# Fitting a Minibinder to a Strand of a DUF4192 Family Protein

A proline sits in an exposed strand of the target, a DUF4192 family protein from Candidatus Phosphoribacter hodrii, with hydrophobic helix surfaces nearby. An 85-residue minibinder is modelled against this site. Every structure and every change in binding described here comes from a computed prediction, not a measurement.

Target sequence: MSFQDLPDDWPEHPITDPAIFIDVVDLMATVADREAGAIYVLVCYPSGHLAQPCVITELDEQAFSNKAALFEPFTRLTDTLDGCALVVIVARPGRRQTVDSDREWHEAAARVCRDAGMPLLAVAVATPQAIWRMDESRGQESAIA

Starting binder sequence: MKKRERNIEPLLEPKLPNYKITLLEIDYEGFSEEEYEKAFKFVKAFFKVFKPLFPNPEDVAKGEKKVLKVLDKLEKRYEERKKKQ

Predicted starting complex, target first:
Amino acid sequence: MSFQDLPDDWPEHPITDPAIFIDVVDLMATVADREAGAIYVLVCYPSGHLAQPCVITELDEQAFSNKAALFEPFTRLTDTLDGCALVVIVARPGRRQTVDSDREWHEAAARVCRDAGMPLLAVAVATPQAIWRMDESRGQESAIA
Amino acid sequence: MKKRERNIEPLLEPKLPNYKITLLEIDYEGFSEEEYEKAFKFVKAFFKVFKPLFPNPEDVAKGEKKVLKVLDKLEKRYEERKKKQ
Repeated sequence: MSFQDLPDDWPEHPITDPAIFIDVVDLMATVADREAGAIYVLVCYPSGHLAQPCVITELDEQAFSNKAALFEPFTRLTDTLDGCALVVIVARPGRRQTVDSDREWHEAAARVCRDAGMPLLAVAVATPQAIWRMDESRGQESAIA
Repeated sequence: MKKRERNIEPLLEPKLPNYKITLLEIDYEGFSEEEYEKAFKFVKAFFKVFKPLFPNPEDVAKGEKKVLKVLDKLEKRYEERKKKQ
């Protein structure tokens, strides 16, 4: 799958549609940003249609120590709009394996969005090798059943 | 080999104390007239929220103008396609 497979009319559909989600992440998160490290905040209408993509780069130690502060300004959009929602992409180097920093970004975004009453529609990780969505259920560990 | 080119250009790249934020242009082809109107409203609301965070409010105002001009151009292209049909 790649952004080359996106239908030309993809903006008419919510980006959370499983048929296009990974390809949209591939379109947005450049390989260069995955290699350098970046956080994408895709501001969407509540329907999941894309409204304004943003990318955050050149994060310093303070940004990494307080990840929630990065998302807080976006929640203020609910005060001036009929509602909005976020999709977050963690663009980083590495392999297809969720790491603790991914979980920290996910938790920070989820907490800030929940406190503000703003939906967090999805969190994805994009590495040079793979793209995956983090909201797969891990509520209970899959024990040897 | 694929035909689609990556056409996401930066619209505005203000830098904040701990990071740099870049607003990306997106091609809204295929949006209905109502969707273009919502995008226009959204852009105004977005910059209202983010303007105080930037160290140079004048640069933000210029950036907002550029984004609104892009949306106006896209809406006009949409109307031209409708006439072609």

The binder's second strand pairs with the target's strand, making backbone hydrogen bonds from K20, T22 and L24 to target T57, V55 and the proline, P53. Its first helix lays F42, F46 and F50 against the adjoining surface, while R4, R6 and I8 reach the target's N-terminal region. Residues belong to the binder unless marked as the target's. Each mutant is built on and compared with the working design, the best one so far.

## The helix face and the flanking loops

The predicted outcome of E29D + F42E is no real change in binding. Position 29 has no steady contact in either form. F42 rests against target V43, Y45, A51, Q52 and L81, whereas glutamate keeps the packing on target A51 and hydrogen-bonds to target Y45. The polar bond may offset the lost hydrophobic surface. The starting sequence remains the working design.

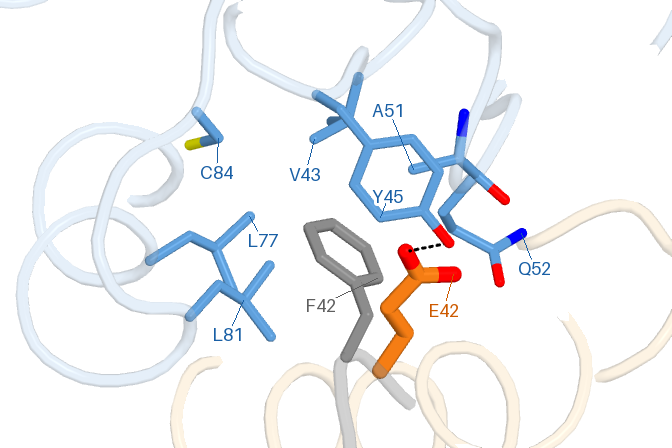
F42E near target V43, Y45, A51 and L81, with the old side chain gray, the new one orange and target residues blue. Here and below, any dashes link polar atoms that lie close in one sampled model; only those that persist from model to model count as bonds in the text.

K2F + I26D, when placed in the working design, leaves modelled binding where it was. K2 only grazes target Q4, but phenylalanine reaches target W10, M28, L50 and P53. Meanwhile, aspartate gives up I26's hold on target L50 and P53. One hydrophobic group appears to stand in for another on the same patch, and neither replacement is kept.

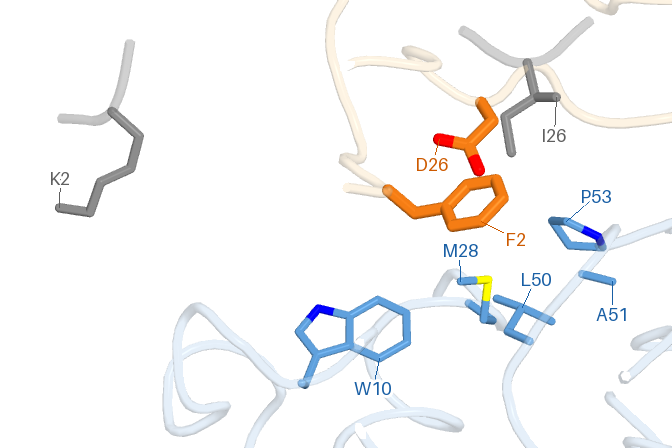
K2F and I26D by target W10, M28, L50 and P53, with the old binder laid onto the new pose.

The short version for R6L + A39W + F42R: likely no change in computed binding. Leucine touches target W10 and L27 but loses R6's hydrogen bond to the backbone of target L27. Position 39 stays marginal even as tryptophan. R42 hydrogen-bonds to target Y45, as glutamate does, and to the backbone of target A51, suggesting that this spot accommodates either charge. The mutant is set aside.

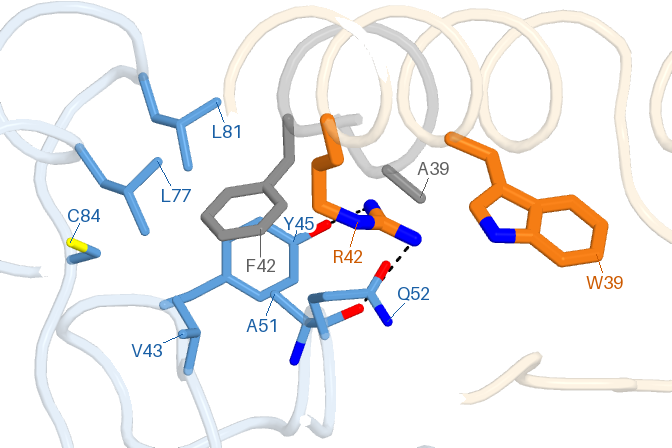
F42R and A39W with target Y45, A51, Q52 and L81.

Y28H + E35S is predicted to make the binder neither tighter nor looser. Y28 skims target A51 and Q52, histidine skims target W10 and P11, and position 35 makes no lasting contact. Little interface is at stake, and the working design stands.

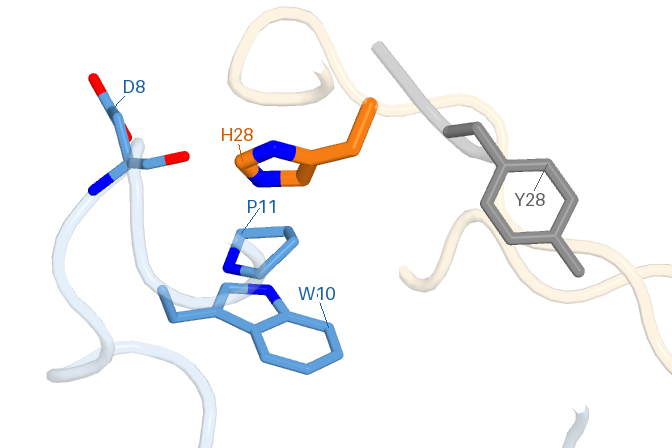
Y28H near target D8, W10 and P11, with the old binder overlaid on the new pose.

The outcome of I8Y + V49F is essentially unchanged predicted binding. Tyrosine covers target L27 and M28 just as isoleucine does. V49 lies against target R76 and L77, but phenylalanine retains only the arginine contact. The larger rings find no new partners and are not adopted.

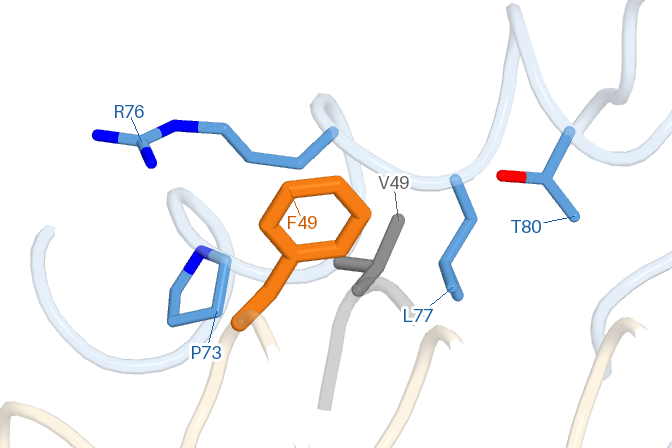
V49F beside target P73, R76, L77 and T80.

Placed in the working design, T22S + E35D + K38R shifts predicted binding favorably. Serine preserves the backbone hydrogen bond with target V55 while shedding threonine's packing there. R38 leans on target Y45 as lysine does, and position 35 stays out of contact. These contacts do not explain the gain. All three replacements are carried forward.

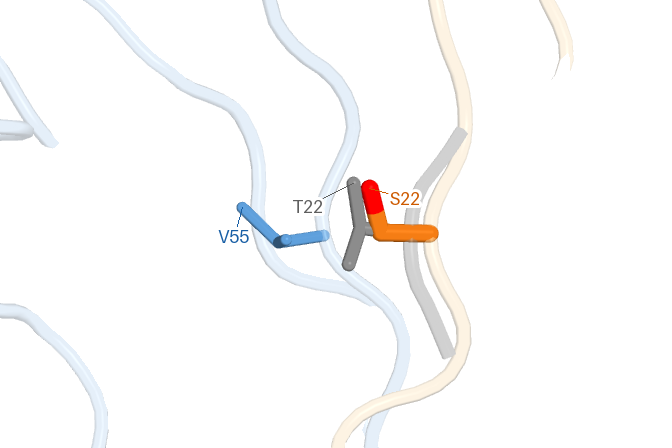
T22S next to target V55.

The short version for A39S + V49A: much better predicted binding. Position 39 has no steady partner before or after. In the working design V49 touches target P73, R76 and L77; alanine keeps target L77 and hydrogen-bonds through its backbone to target R76. Elsewhere, Y19 reaches target L70, I26 reaches target W10, and R6 bonds to the backbone of target M28. The binder may be settling differently as a whole, though neither replacement can be credited alone. Both join the working design.

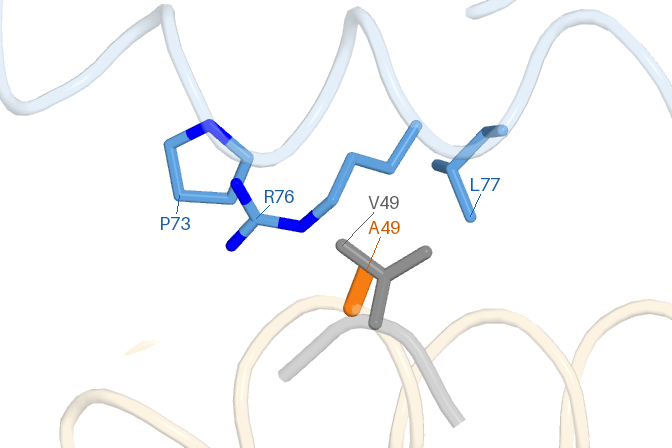
V49A with target P73, R76 and L77.

## The strands and their neighbors

K3L + I8V + R38L is expected to make a far looser binder. Position 3 loses only a glancing contact with target Q4, but the shorter valine no longer holds target L27 and M28. L38 still touches target A51 yet cannot donate arginine's hydrogen bond to its backbone. R4 also lets go of target F3. Any of these losses could contribute, and the mutant is dropped.

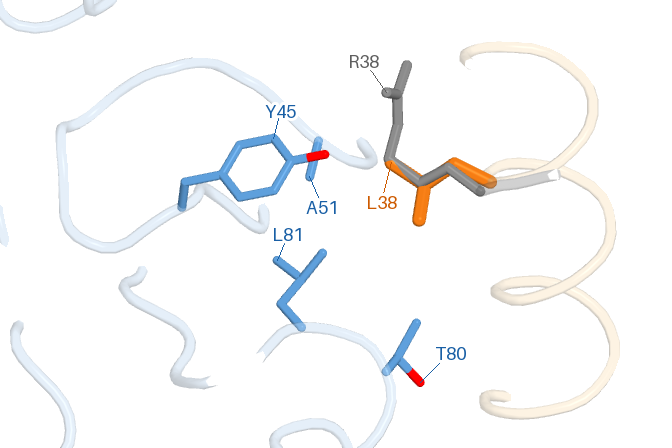
R38L among target Y45, A51, T80 and L81.

The computed outcome of K15H + P52W is a large loss of binding. K15 forms a salt bridge with target E58, which the shorter, mostly neutral histidine scarcely reaches. Position 52 only brushes target R76 in either form, but A49's backbone bond to that arginine disappears. The lost charge pair and a disturbed helix are both plausible causes. Neither replacement is retained.

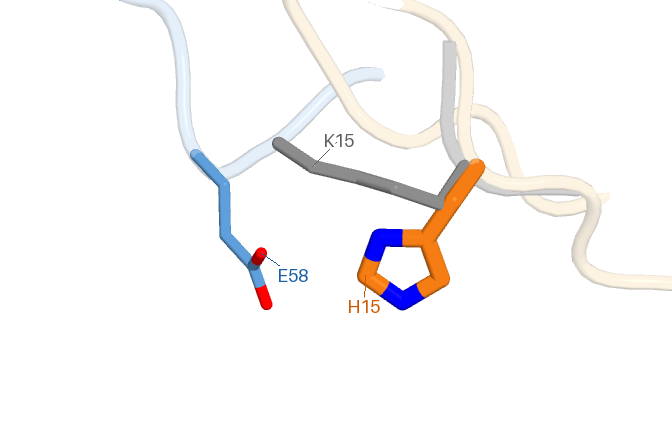
K15H opposite target E58.

L24S + A49Q shifts modelled binding sharply for the worse. L24 spreads over target Y40, P53, C54 and V55; serine keeps the backbone hydrogen bonds but packs only against the proline. Q49 touches target R76 and L77 without alanine's backbone bond, and K20 loses its salt bridge to target E58. Strand pairing may need hydrophobic cover at position 24, although that replacement is not tested alone. The working design is unchanged.

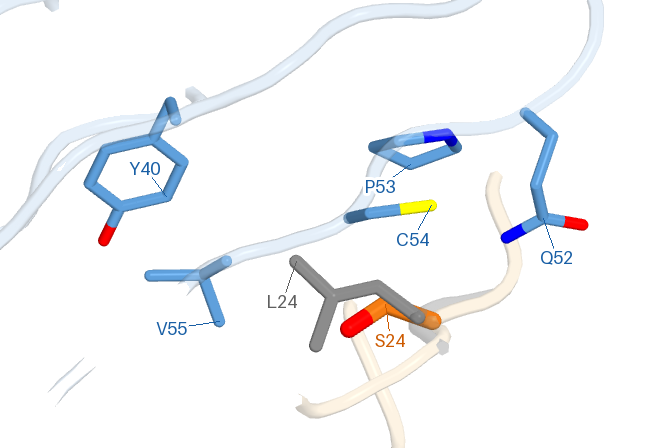
L24S against target Y40, Q52, P53, C54 and V55.

In short, I21T + I26V likely gives better binding in the model. Threonine loosens I21's packing against target I56 to a faint touch. Valine holds target M28 and P53 but not target W10, while R38 gains target L81. The contacts offer no clear reason why these smaller side chains help. Both are carried forward.

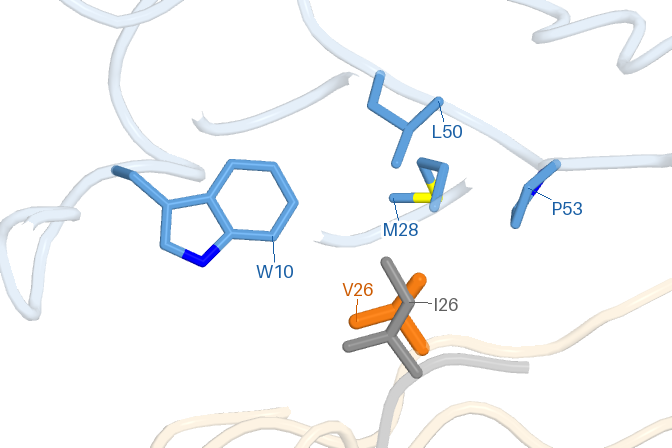
I26V near target W10, M28, L50 and P53.

P14L + P57E makes a tighter predicted binder than the working design. Neither position has a steady target contact before or after, though R4, R6 and L24 gain packing on target Q4, F3 and Y40, respectively. Proline lacks an amide hydrogen and restricts the backbone, so removing it from the first strand and second helix may help the fold present its binding face. Both replacements are kept.

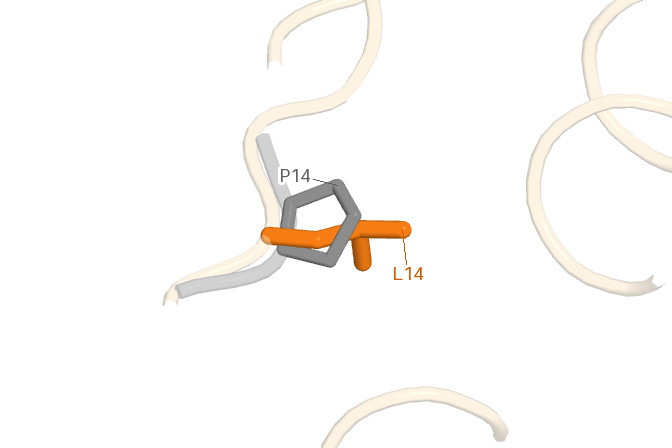
P14L, with no target residue close enough to be drawn.

The predicted outcome of Y19L + E34D is no appreciable change in binding. Y19 spans target I56, L59 and L70, whereas leucine reaches only the first of these. Aspartate loses E34's slight contact with target Y45. Hydrophobic contact with target I56 may be enough at position 19, but the mutant is not adopted.

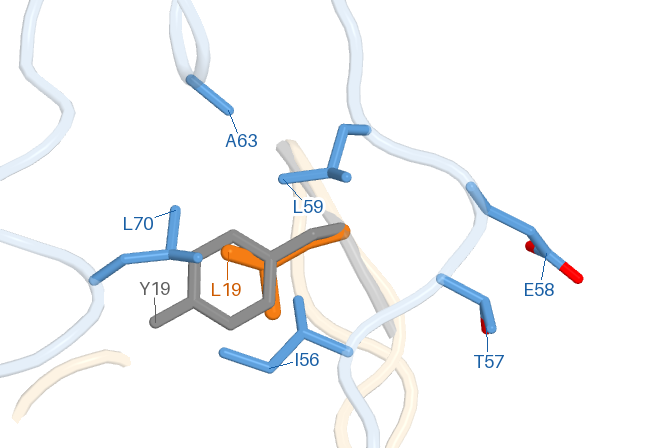
Y19L beside target I56, L59 and L70.

## The aromatic ridge of the first helix

I8F + F46E, when placed in the working design, shifts expected binding unfavorably. F8 covers target L27 and M28, as isoleucine and tyrosine do. F46 sits against target C54, while glutamate hardly engages target C54, F74 or L77. Since a ring at position 8 is tolerated earlier, a charge in these nonpolar surroundings is the likelier cause. Both replacements are discarded.

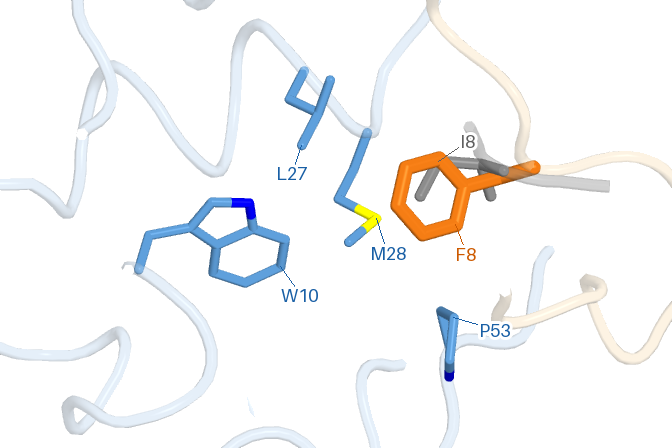
I8F with target W10, L27, M28 and P53.

The short version for L24G + F50T: far worse predicted binding. Glycine maintains the backbone bonds to target Q52 and P53 but loses all of leucine's packing. Threonine gives up F50's contact with target P73 and F74. Two hydrophobic patches are uncovered together, so their shares cannot be separated, but the result again suggests that backbone pairing alone is insufficient. L24 and F50 stay.

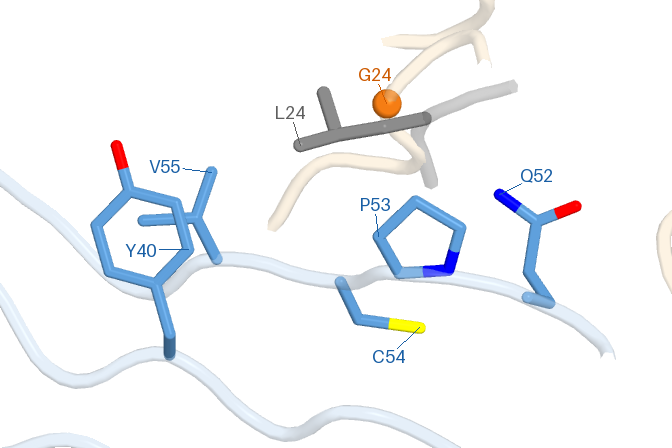
L24G over target Y40, Q52, P53, C54 and V55.

F42M + A49M leaves the modelled binder neither tighter nor looser. Compared with phenylalanine, M42 keeps target Q52 and L81, loses target V43, A51 and T80, and adds target L77. M49 preserves alanine's contacts, including the backbone bond to target R76, and adds target F74. Flexible nonpolar chains seem to fit both places, so position 49 need not be small. The working design stands.

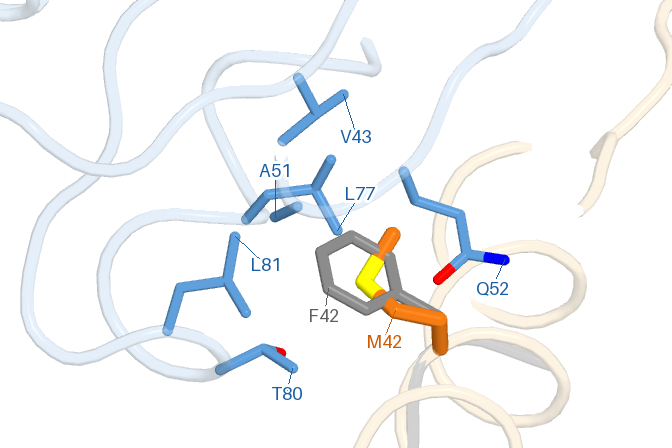
F42M among target V43, A51, Q52, L77, T80 and L81.

The outcome of S22N + F42N is a loss of predicted binding. Position 22 keeps its backbone bond with target V55. N42 trades phenylalanine's broad packing for contact with target Q52 alone, including a hydrogen bond. R38 also releases target A51, and K15 loses its salt bridge to target E58. Glutamate and arginine are tolerated at position 42 in the starting background, so asparagine's short reach may matter more than its polarity, and S22N may contribute. Neither is kept.

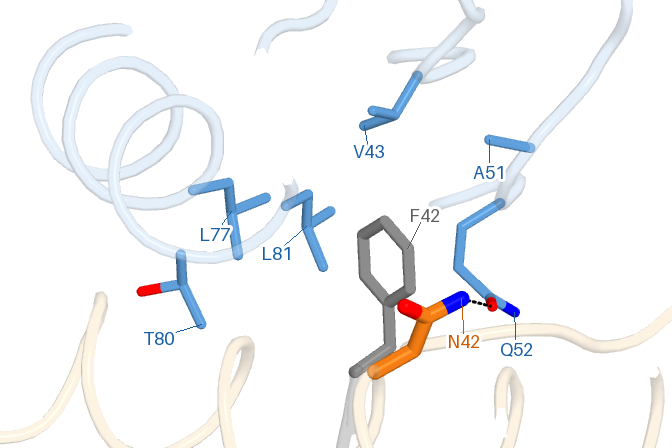
F42N near target V43, A51, Q52 and L81.

Introducing L11W + F50E shifts computed binding unfavorably. Tryptophan loses L11's faint touch on target Q52. E50 still meets target P73 but leaves target F74, and R38 loses its bond to the backbone of target A51. A carboxylate is probably a poor substitute for a ring beside proline and phenylalanine, although an effect of W11 cannot be excluded. The mutant is set aside.

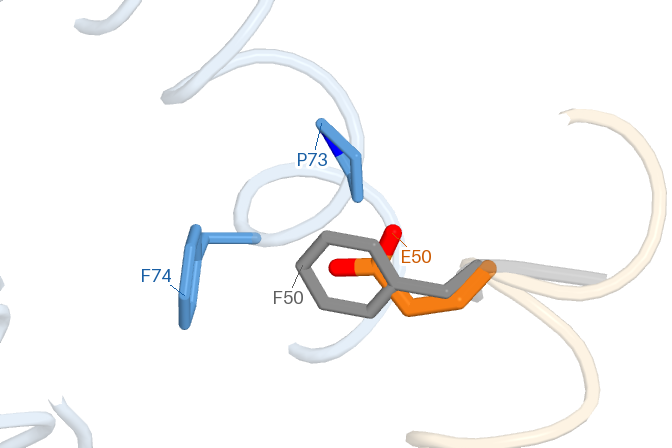
F50E beside target P73 and F74.

## The assembled interface

The best design overall carries P14L + I21T + T22S + I26V + E35D + K38R + A39S + V49A + P57E. It is predicted to bind far better than the starting design, and its interface is modelled with confidence.

Final binder sequence: MKKRERNIEPLLELKLPNYKTSLLEVDYEGFSEEDYERSFKFVKAFFKAFKPLFPNEEDVAKGEKKVLKVLDKLEKRYEERKKKQ

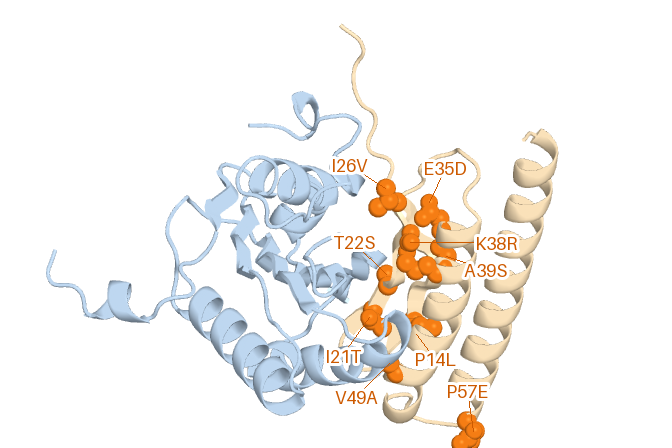
The whole final complex, with the target pale blue, the binder pale orange and side chains that differ from the start as orange spheres.

The predictions favor a binder that pairs its backbone at positions 18, 20, 22 and 24 with target D60, T57, V55 and P53, and covers that strand with a hydrophobic side chain such as L24. On the helix, they favor phenylalanine at 46 against target C54 and at 50 against target P73 and F74. Position 42 accepts several longer side chains, and position 49 suits alanine or methionine, both of which allow a backbone bond to target R76.

Around this core, the predictions favor a side chain of at least isoleucine's size at position 8 for target L27 and M28, and valine suffices at 26. Basic residues supply the polar anchors: R4 for target D8, K15 and K20 for target E58, and R38 for the backbone of target A51. Replacing the prolines at 14 and 57 together is also favored, despite their lack of target contact.

Because every mutant combines replacements, these preferences remain inferences. With that caution, the predictions argue against shrinking position 8 or 24, placing a carboxylate at 46 or 50, putting a short polar residue at 42 or 50, and giving up the salt bridges to target E58.